Designing a helical minibinder against a bacterial tRNA methyltransferase

A surface that mixes charged side chains, apolar groups and exposed backbone poses an awkward chemical problem: a binder must shield the apolar parts from water without leaving the polar ones short of partners. The site considered here, formed by helices and loops of bacterial tRNA (guanine-N(1)-)-methyltransferase, is such a surface. All structures and outcomes are computed, so every change in binding is a prediction rather than a measurement.

Target sequence: MRIDILTLFPEFFASPLSCGLLGKAAEKGIVNIATLNIRDFSSDGYVDDAPFGGGSGMVMEIEPVYKAARSVMKENSKVIILSPSGERFCQKTALELSASEHLILICGRYEGIDARTSSVLGAREISIGDFILSGGEAAALSLIEAVARVLPGFLGNPESLKEESFNDGDLEYPHYTRPADFMGYKVPEVLLSGNHGLIKKYRESQKRKVKL

Starting binder, 93 residues: SEEDALEILEWAMARLEKYVPKEDVEELVRRMMENIGEARKLRDEFAKYVAKKIAKQVKDPEEQKINILAAKIALQGVLTAVRQLHEIEEARQ

Folding the sequences together gives this model.
Amino acid sequence: MRIDILTLFPEFFASPLSCGLLGKAAEKGIVNIATLNIRDFSSDGYVDDAPFGGGSGMVMEIEPVYKAARSVMKENSKVIILSPSGERFCQKTALELSASEHLILICGRYEGIDARTSSVLGAREISIGDFILSGGEAAALSLIEAVARVLPGFLGNPESLKEESFNDGDLEYPHYTRPADFMGYKVPEVLLSGNHGLIKKYRESQKRKVKL
Amino acid sequence: SEEDALEILEWAMARLEKYVPKEDVEELVRRMMENIGEARKLRDEFAKYVAKKIAKQVKDPEEQKINILAAKIALQGVLTAVRQLHEIEEARQ
Repeated sequence: MRIDILTLFPEFFASPLSCGLLGKAAEKGIVNIATLNIRDFSSDGYVDDAPFGGGSGMVMEIEPVYKAARSVMKENSKVIILSPSGERFCQKTALELSASEHLILICGRYEGIDARTSSVLGAREISIGDFILSGGEAAALSLIEAVARVLPGFLGNPESLKEESFNDGDLEYPHYTRPADFMGYKVPEVLLSGNHGLIKKYRESQKRKVKL
Repeated sequence: SEEDALEILEWAMARLEKYVPKEDVEELVRRMMENIGEARKLRDEFAKYVAKKIAKQVKDPEEQKINILAAKIALQGVLTAVRQLHEIEEARQ
């Protein structure tokens, strides 16, 4: 999968994209991730302006964002704007995006991006939750991880088939490891029993539903 | 590396075998390797075949959609792996 990140802060992604499972996935060619600096597509070096109709703060101009997106856009591209006003990101959305060959992720700053941007680019606006961030960069990282981890070979473990349990609308059951007693907080006795039938029944009772 | 590409392919094929015979997935891979310029078209045709199989096996509309997405993700994995294997094969010539 190809992912192009449009941002004012490419350096935000320097460490996270090279670390852990995501860094290994990039080395395997499972994902190819690049950043584009939106400022490089400004004709005058400015990327923001005062909002029409007044108000506090600044708004990202449409032209630098449009030019950056068009520089990498293909017929099969999916364009995403990370915005607190966007549709709620969930596991179903991650699966839909994981079926794509190319994602273009637009990270906003200031009060947001000119509202025409989604219509002009055919973009989806996506929110990672009911909270406000300084910019879209942290939301983009969350989306990238959720999308990438369902791709073939990402986890590299024979147990990667566990990712399919989210397709059934269930979250994983609670996990415990040693010690069996931590400061009076004990592992459920059923998990220590060695009775696989009771363990399975208990684990099924502890799963939480997830919306897909 | 060739080992990484084969790992991706094995993972992706195992997911598809839930819906279609293993032999059909092996045939898809062989046809893609023989004609890499057609690999995307072959993927898209096979996706329609797998979707028809899923529609017969899974009757709940929401489960059907999720299984079709999972199959499409797996087919993208096949395409990724085949492209890597084809590049390695060309580099040896």

In the starting model, the binder's first helix sets Asp4 and Glu7 against target Lys28, Ile8 against Ile30, and Trp11 and Ala12 against Pro152. Binder Arg40, Arg43 and Arg83 form salt bridges with target Glu101, which binder Gln76 also touches. Along the fourth helix, Glu62 pairs with target Lys92, Leu69 rests on Glu96, and Ile73 lies among Leu95, Ser98, Ala99, Val150 and Leu151. Each candidate is made from the best design so far, called the parent, and compared with it.

1. A70L, in the binder's fourth helix, is predicted to boost binding. Alanine has no lasting contact with the target, whereas leucine reaches target Glu163 and Phe166, and binder Arg15 gains a hydrogen bond to the backbone of target Leu161. The longer side chain plausibly covers surface that a methyl group cannot reach. This candidate becomes the parent.

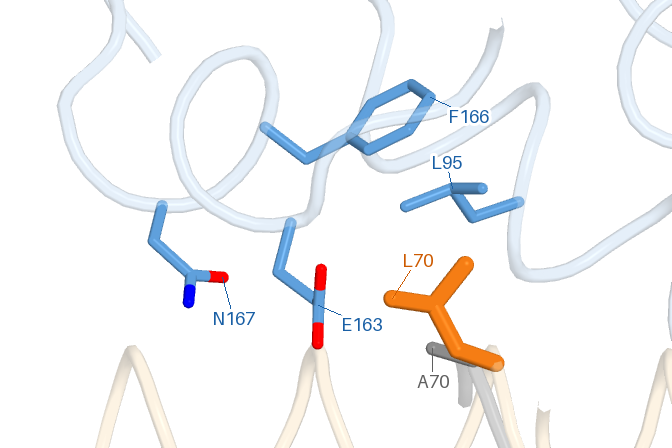
A70L with target Leu95, Glu163, Phe166 and Asn167, showing the old side chain in gray, the new one in orange and target residues in blue. The close-ups each come from a single predicted structure, whose polar contacts are dashed; the text counts only contacts that most of the models share.

2. K72F, two positions along, ranks lower and is discarded. Lysine and phenylalanine both merely graze target Ala99, so the aromatic ring replaces a charge without finding new packing. The hydrogen bond from binder Arg15 to target Leu161 also disappears, but the contacts do not establish the cause of the decline.

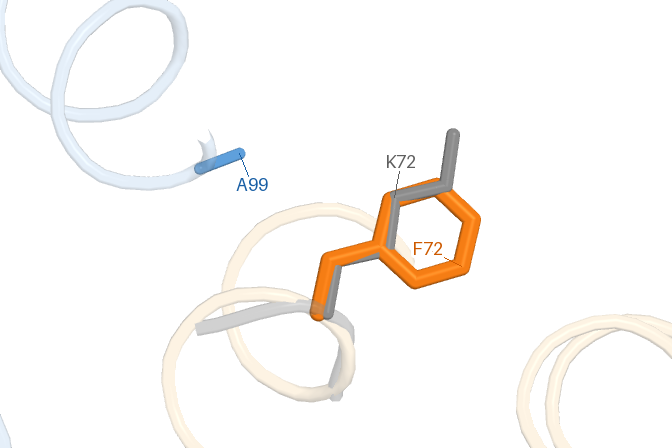
K72F beside target Ala99.

3. R43I, in the third helix, is predicted to be tolerated, with no gain to justify replacing the parent. Isoleucine gives up the salt bridge to target Glu101 and finds no other partner. The binder's Arg15 bond to Leu161 and Leu70 contact with Glu163 also lapse, suggesting that none of these interactions is essential.

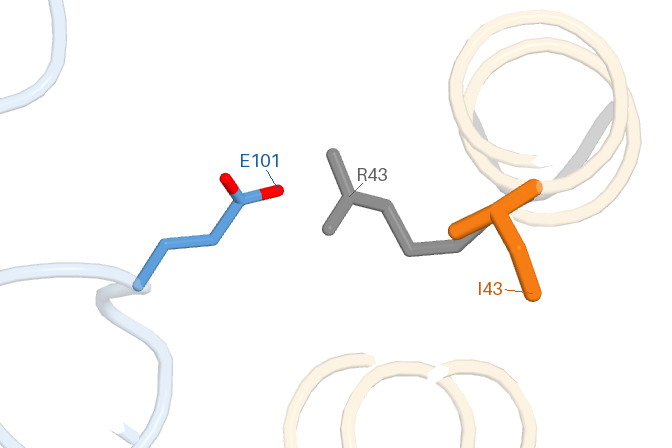
R43I beside target Glu101.

4. R83H, in the fourth helix, leaves the ranking essentially unchanged. In the parent, Arg83 only brushes target Glu101, and the shorter histidine makes no persistent contact. There appears to be little to lose here, and arginine stays.

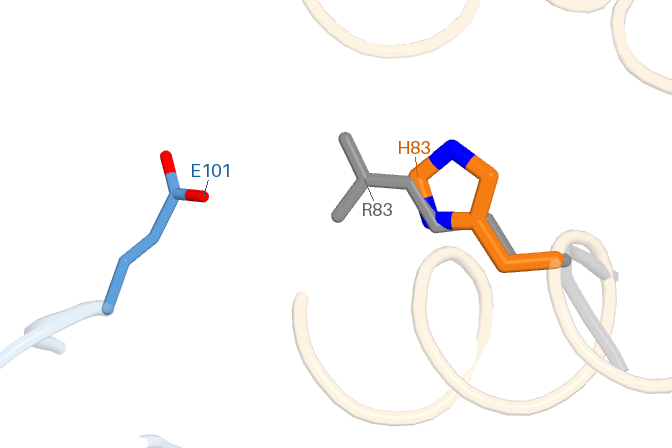
R83H with target Glu101.

5. R40E, a charge reversal in the third helix, ranks about level with the parent and is not kept. A salt bridge to target Glu101 gives way to two neighbouring negative charges. Such an exchange would ordinarily be unfavourable, so water may be screening this part of the interface.

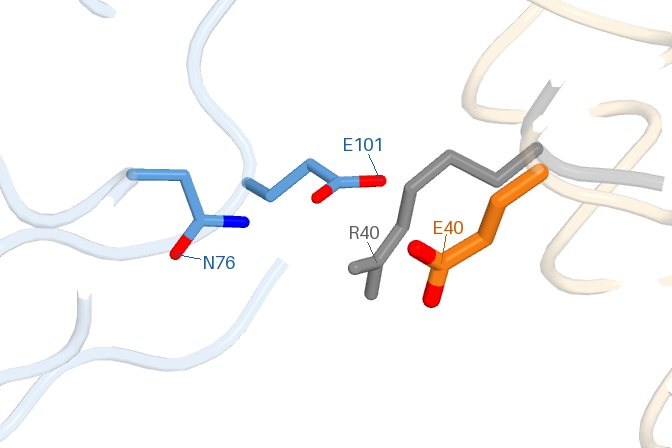
R40E with target Asn76 and Glu101.

6. Q76K, in the binder's fourth helix, is predicted to be neutral. Glutamine skims target Ser100 and Glu101, while lysine lies against both and against Ala99, donating hydrogen bonds to the backbone of Ser98 and Ser100. Meanwhile, binder Arg15 releases target Leu161, and Leu70 leaves Phe166. These losses, or the cost of stripping water from a charged amine, may offset the new bonds. The parent is retained.

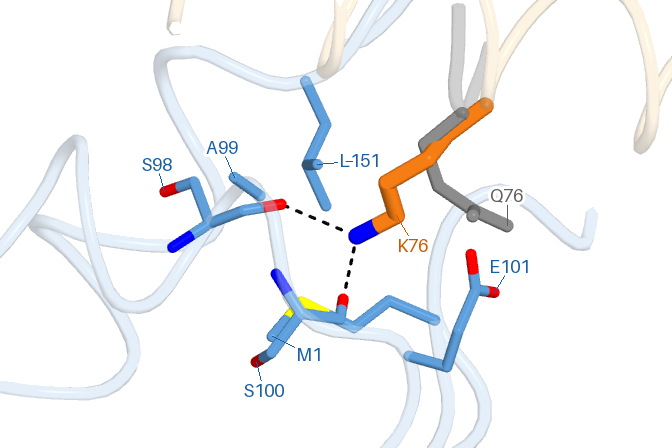
Q76K with target Ser98, Ala99, Ser100, Glu101 and Leu151.

7. R15D, in the first helix, ranks neither appreciably higher nor lower. Aspartate loses both the hydrogen bond to target Leu161 and a salt bridge to Glu163. Binder Trp11 shifts from target Leu161 to Leu155, and binder Ile66 and Leu70 lose touch with Phe166. Arginine's contacts in this parent thus seem to add little, although it remains in place.

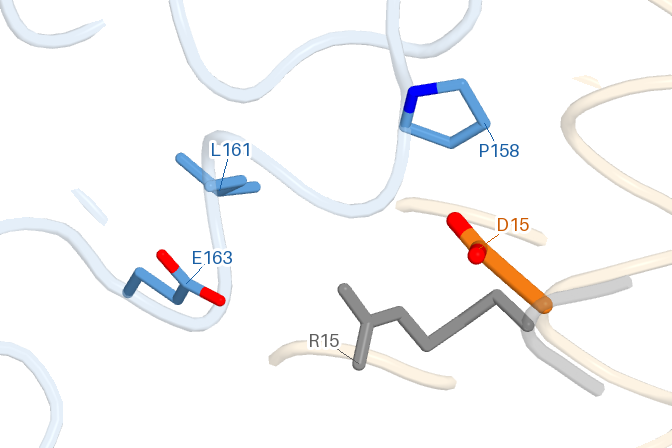
R15D with target Pro158, Leu161 and Glu163.

8. L70R, in the fourth helix, is predicted to be tolerated but is not adopted. Leucine's packing against target Glu163 and Phe166 is replaced by a glancing contact with Asn167, and the binder also loses its Arg15 bond to Leu161 and Ile66 contact with Phe166. Since arginine does about as well, leucine's advantage over alanine may reflect side-chain length more than any particular apolar contact.

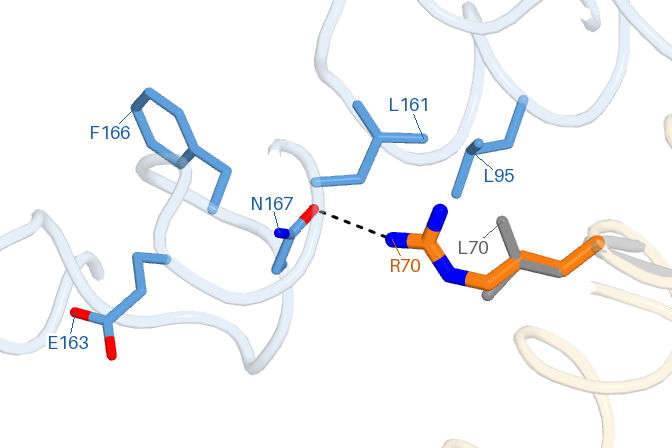
L70R with target Leu95, Leu161, Glu163, Phe166 and Asn167.

9. Y19N, in the first helix, makes no clear difference to predicted binding. Tyrosine scarcely reaches target Glu163, and asparagine has no stable partner, as would be expected of a peripheral position. Binder Ile66 picks up target Leu95, while Arg15 loses its bond to Leu161. The parent stands.

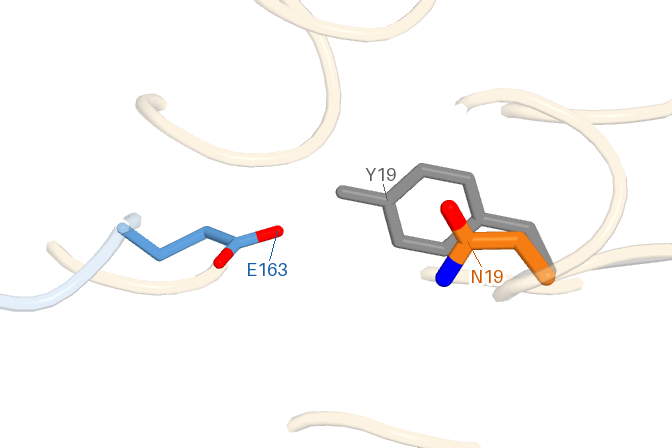
Y19N beside target Glu163.

10. R83K, in the fourth helix, ranks alongside the parent and is set aside. Lysine keeps the charge and the marginal contact with target Glu101. Binder Arg40 settles against that glutamate, while Arg15 loses its bond to target Leu161 and Leu70 parts from Glu163. With histidine also tolerated, position 83 appears undemanding.

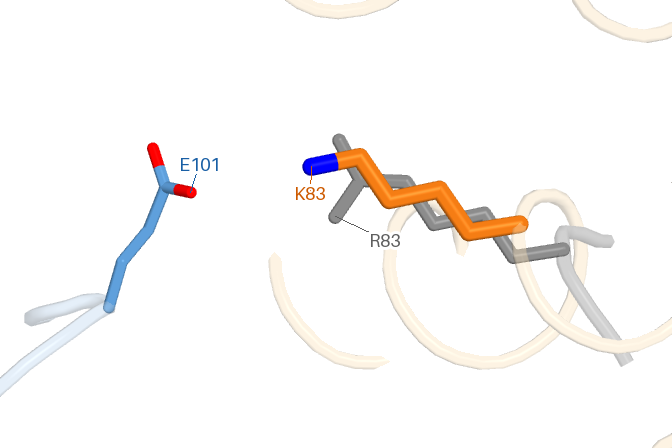
R83K beside target Glu101.

11. G77I, in the fourth helix, is predicted to be severely damaging and is rejected. Glycine sits just within reach of target Pro152, but with isoleucine the binder can no longer be placed reliably on the target. A likely explanation is that the helix passes too close to this target loop to accommodate a bulky, branched side chain.

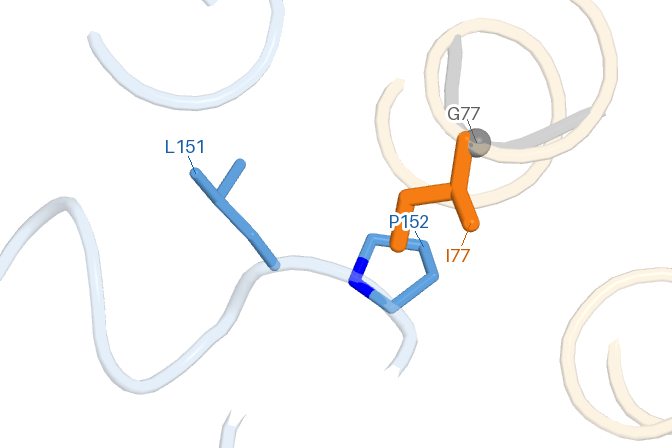
G77I laid onto the parent's pose, with target Leu151 and Pro152.

12. L69K, in the same helix, ranks far lower, so leucine is kept. In the parent it lies against target Leu95 and Glu96, whereas the lysine candidate has no trustworthy bound arrangement. Although lysine might seem a natural partner for Glu96, the result suggests that this position needs apolar packing and copes poorly with a partly buried charge.

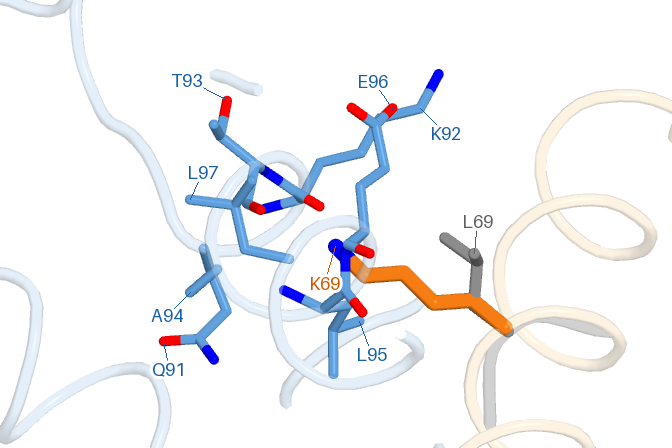
L69K laid onto the parent's pose, with target residues Gln91 through Leu97.

13. W11D, in the first helix, is predicted to be strongly advantageous. Tryptophan spreads over target Pro152, Gly153, Pro158 and Leu161. Aspartate still touches both prolines and adds a hydrogen bond to the backbone of Gly153. Binder Arg15 moves its backbone hydrogen bond from target Leu161 to Val150 and comes to rest on Pro152, while binder Ile66 loses Phe166. A small hydrogen-bond acceptor may suit the loop's exposed backbone better than a large ring, though its contribution cannot be separated from the movement of Arg15. This candidate, which also carries A70L, becomes the parent.

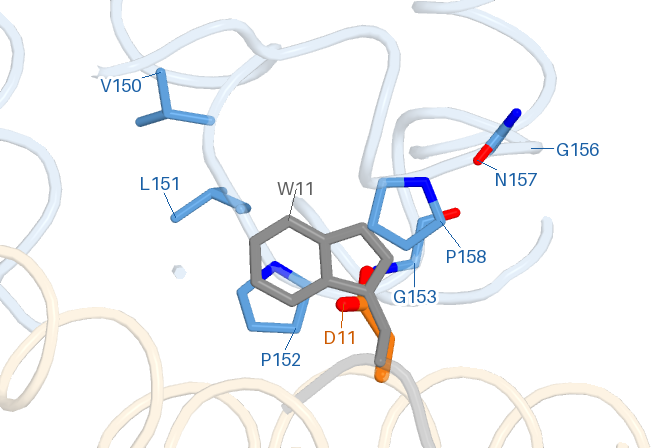
W11D with target Val150, Leu151, Pro152, Gly153 and Pro158.

14. I73L, in the fourth helix, is predicted to diminish binding sharply. Isoleucine contacts target Leu95, Ser98, Ala99, Val150 and Leu151. Leucine gives up Leu95 and Ala99 and gains Pro152, while binder Arg40 adds packing against target Glu101. Because the two side chains are isomers, the penalty probably reflects shape, with isoleucine's branching better suited to spanning the target's helix and loop. Isoleucine is retained.

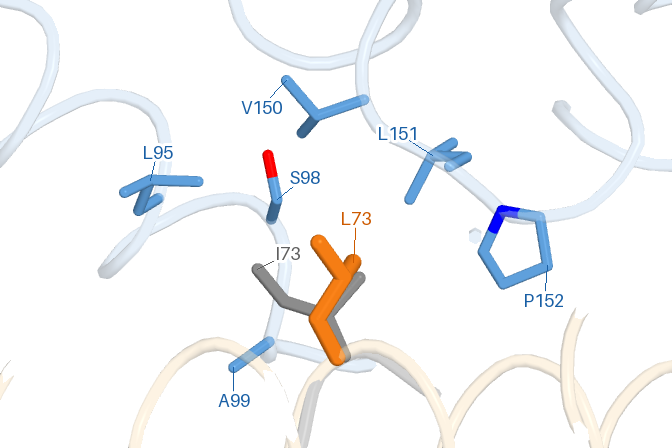
I73L with target Leu95, Ser98, Ala99, Val150, Leu151 and Pro152.

15. Q76N, in the binder's fourth helix, ranks higher. Where glutamine only skirts target Ser100 and Glu101, asparagine forms a hydrogen bond to the backbone of Ala99. Removing one methylene group probably positions the amide better and leaves less flexibility to be lost on binding. Lysine also reached the backbone here without benefit, albeit in an earlier parent, so a short, neutral donor may be what matters. The mutation is carried forward.

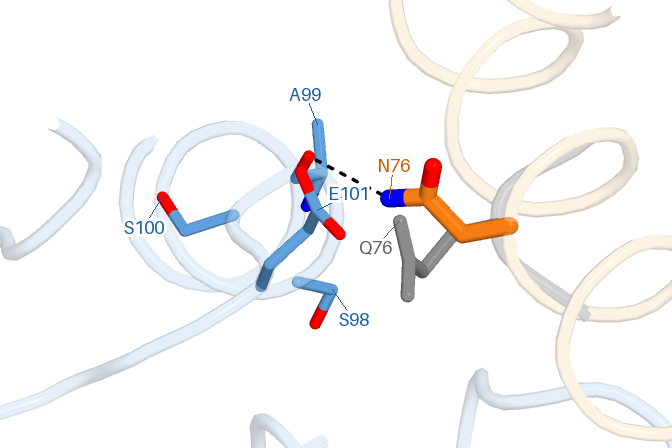
Q76N with target Ser98, Ala99, Ser100 and Glu101.

The best design overall is W11D+A70L+Q76N. It ranks far higher than the starting binder, and its interface is modelled with confidence.

Final sequence: SEEDALEILEDAMARLEKYVPKEDVEELVRRMMENIGEARKLRDEFAKYVAKKIAKQVKDPEEQKINILLAKIALNGVLTAVRQLHEIEEARQ

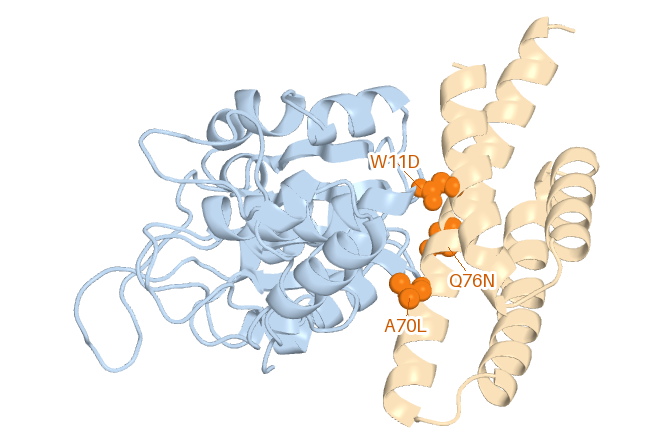
The final complex, with the target in pale blue, the binder in pale orange and the side chains that differ from the start as orange spheres.

For this target, the predictions favour a closely fitted apolar core on the binder's fourth helix. Leu69 covers target Leu95 and Glu96, Ile73 spans the patch from Leu95 and Ala99 to Val150 and Leu151, and Gly77 appears to allow a close approach to Pro152. Position 70 does better with a side chain longer than alanine, but its partners vary: in the final model, Leu70 rests on target Leu95.

Around this core, the predictions favour short polar side chains that bond to the target's backbone, with binder Asp11 reaching Gly153 and binder Asn76 reaching Ala99. Binder Arg15 adds a bond to target Val150, although its worth in that arrangement is untested, as are the binder's contacts with target Lys28, Ile30 and Lys92.

Individual mutations of the arginines around target Glu101 offer little predicted gain or loss. The changes to avoid are a positive charge at binder position 69, phenylalanine at 72, a bulky branched residue at 77, and even the seemingly conservative exchange of isoleucine for leucine at 73.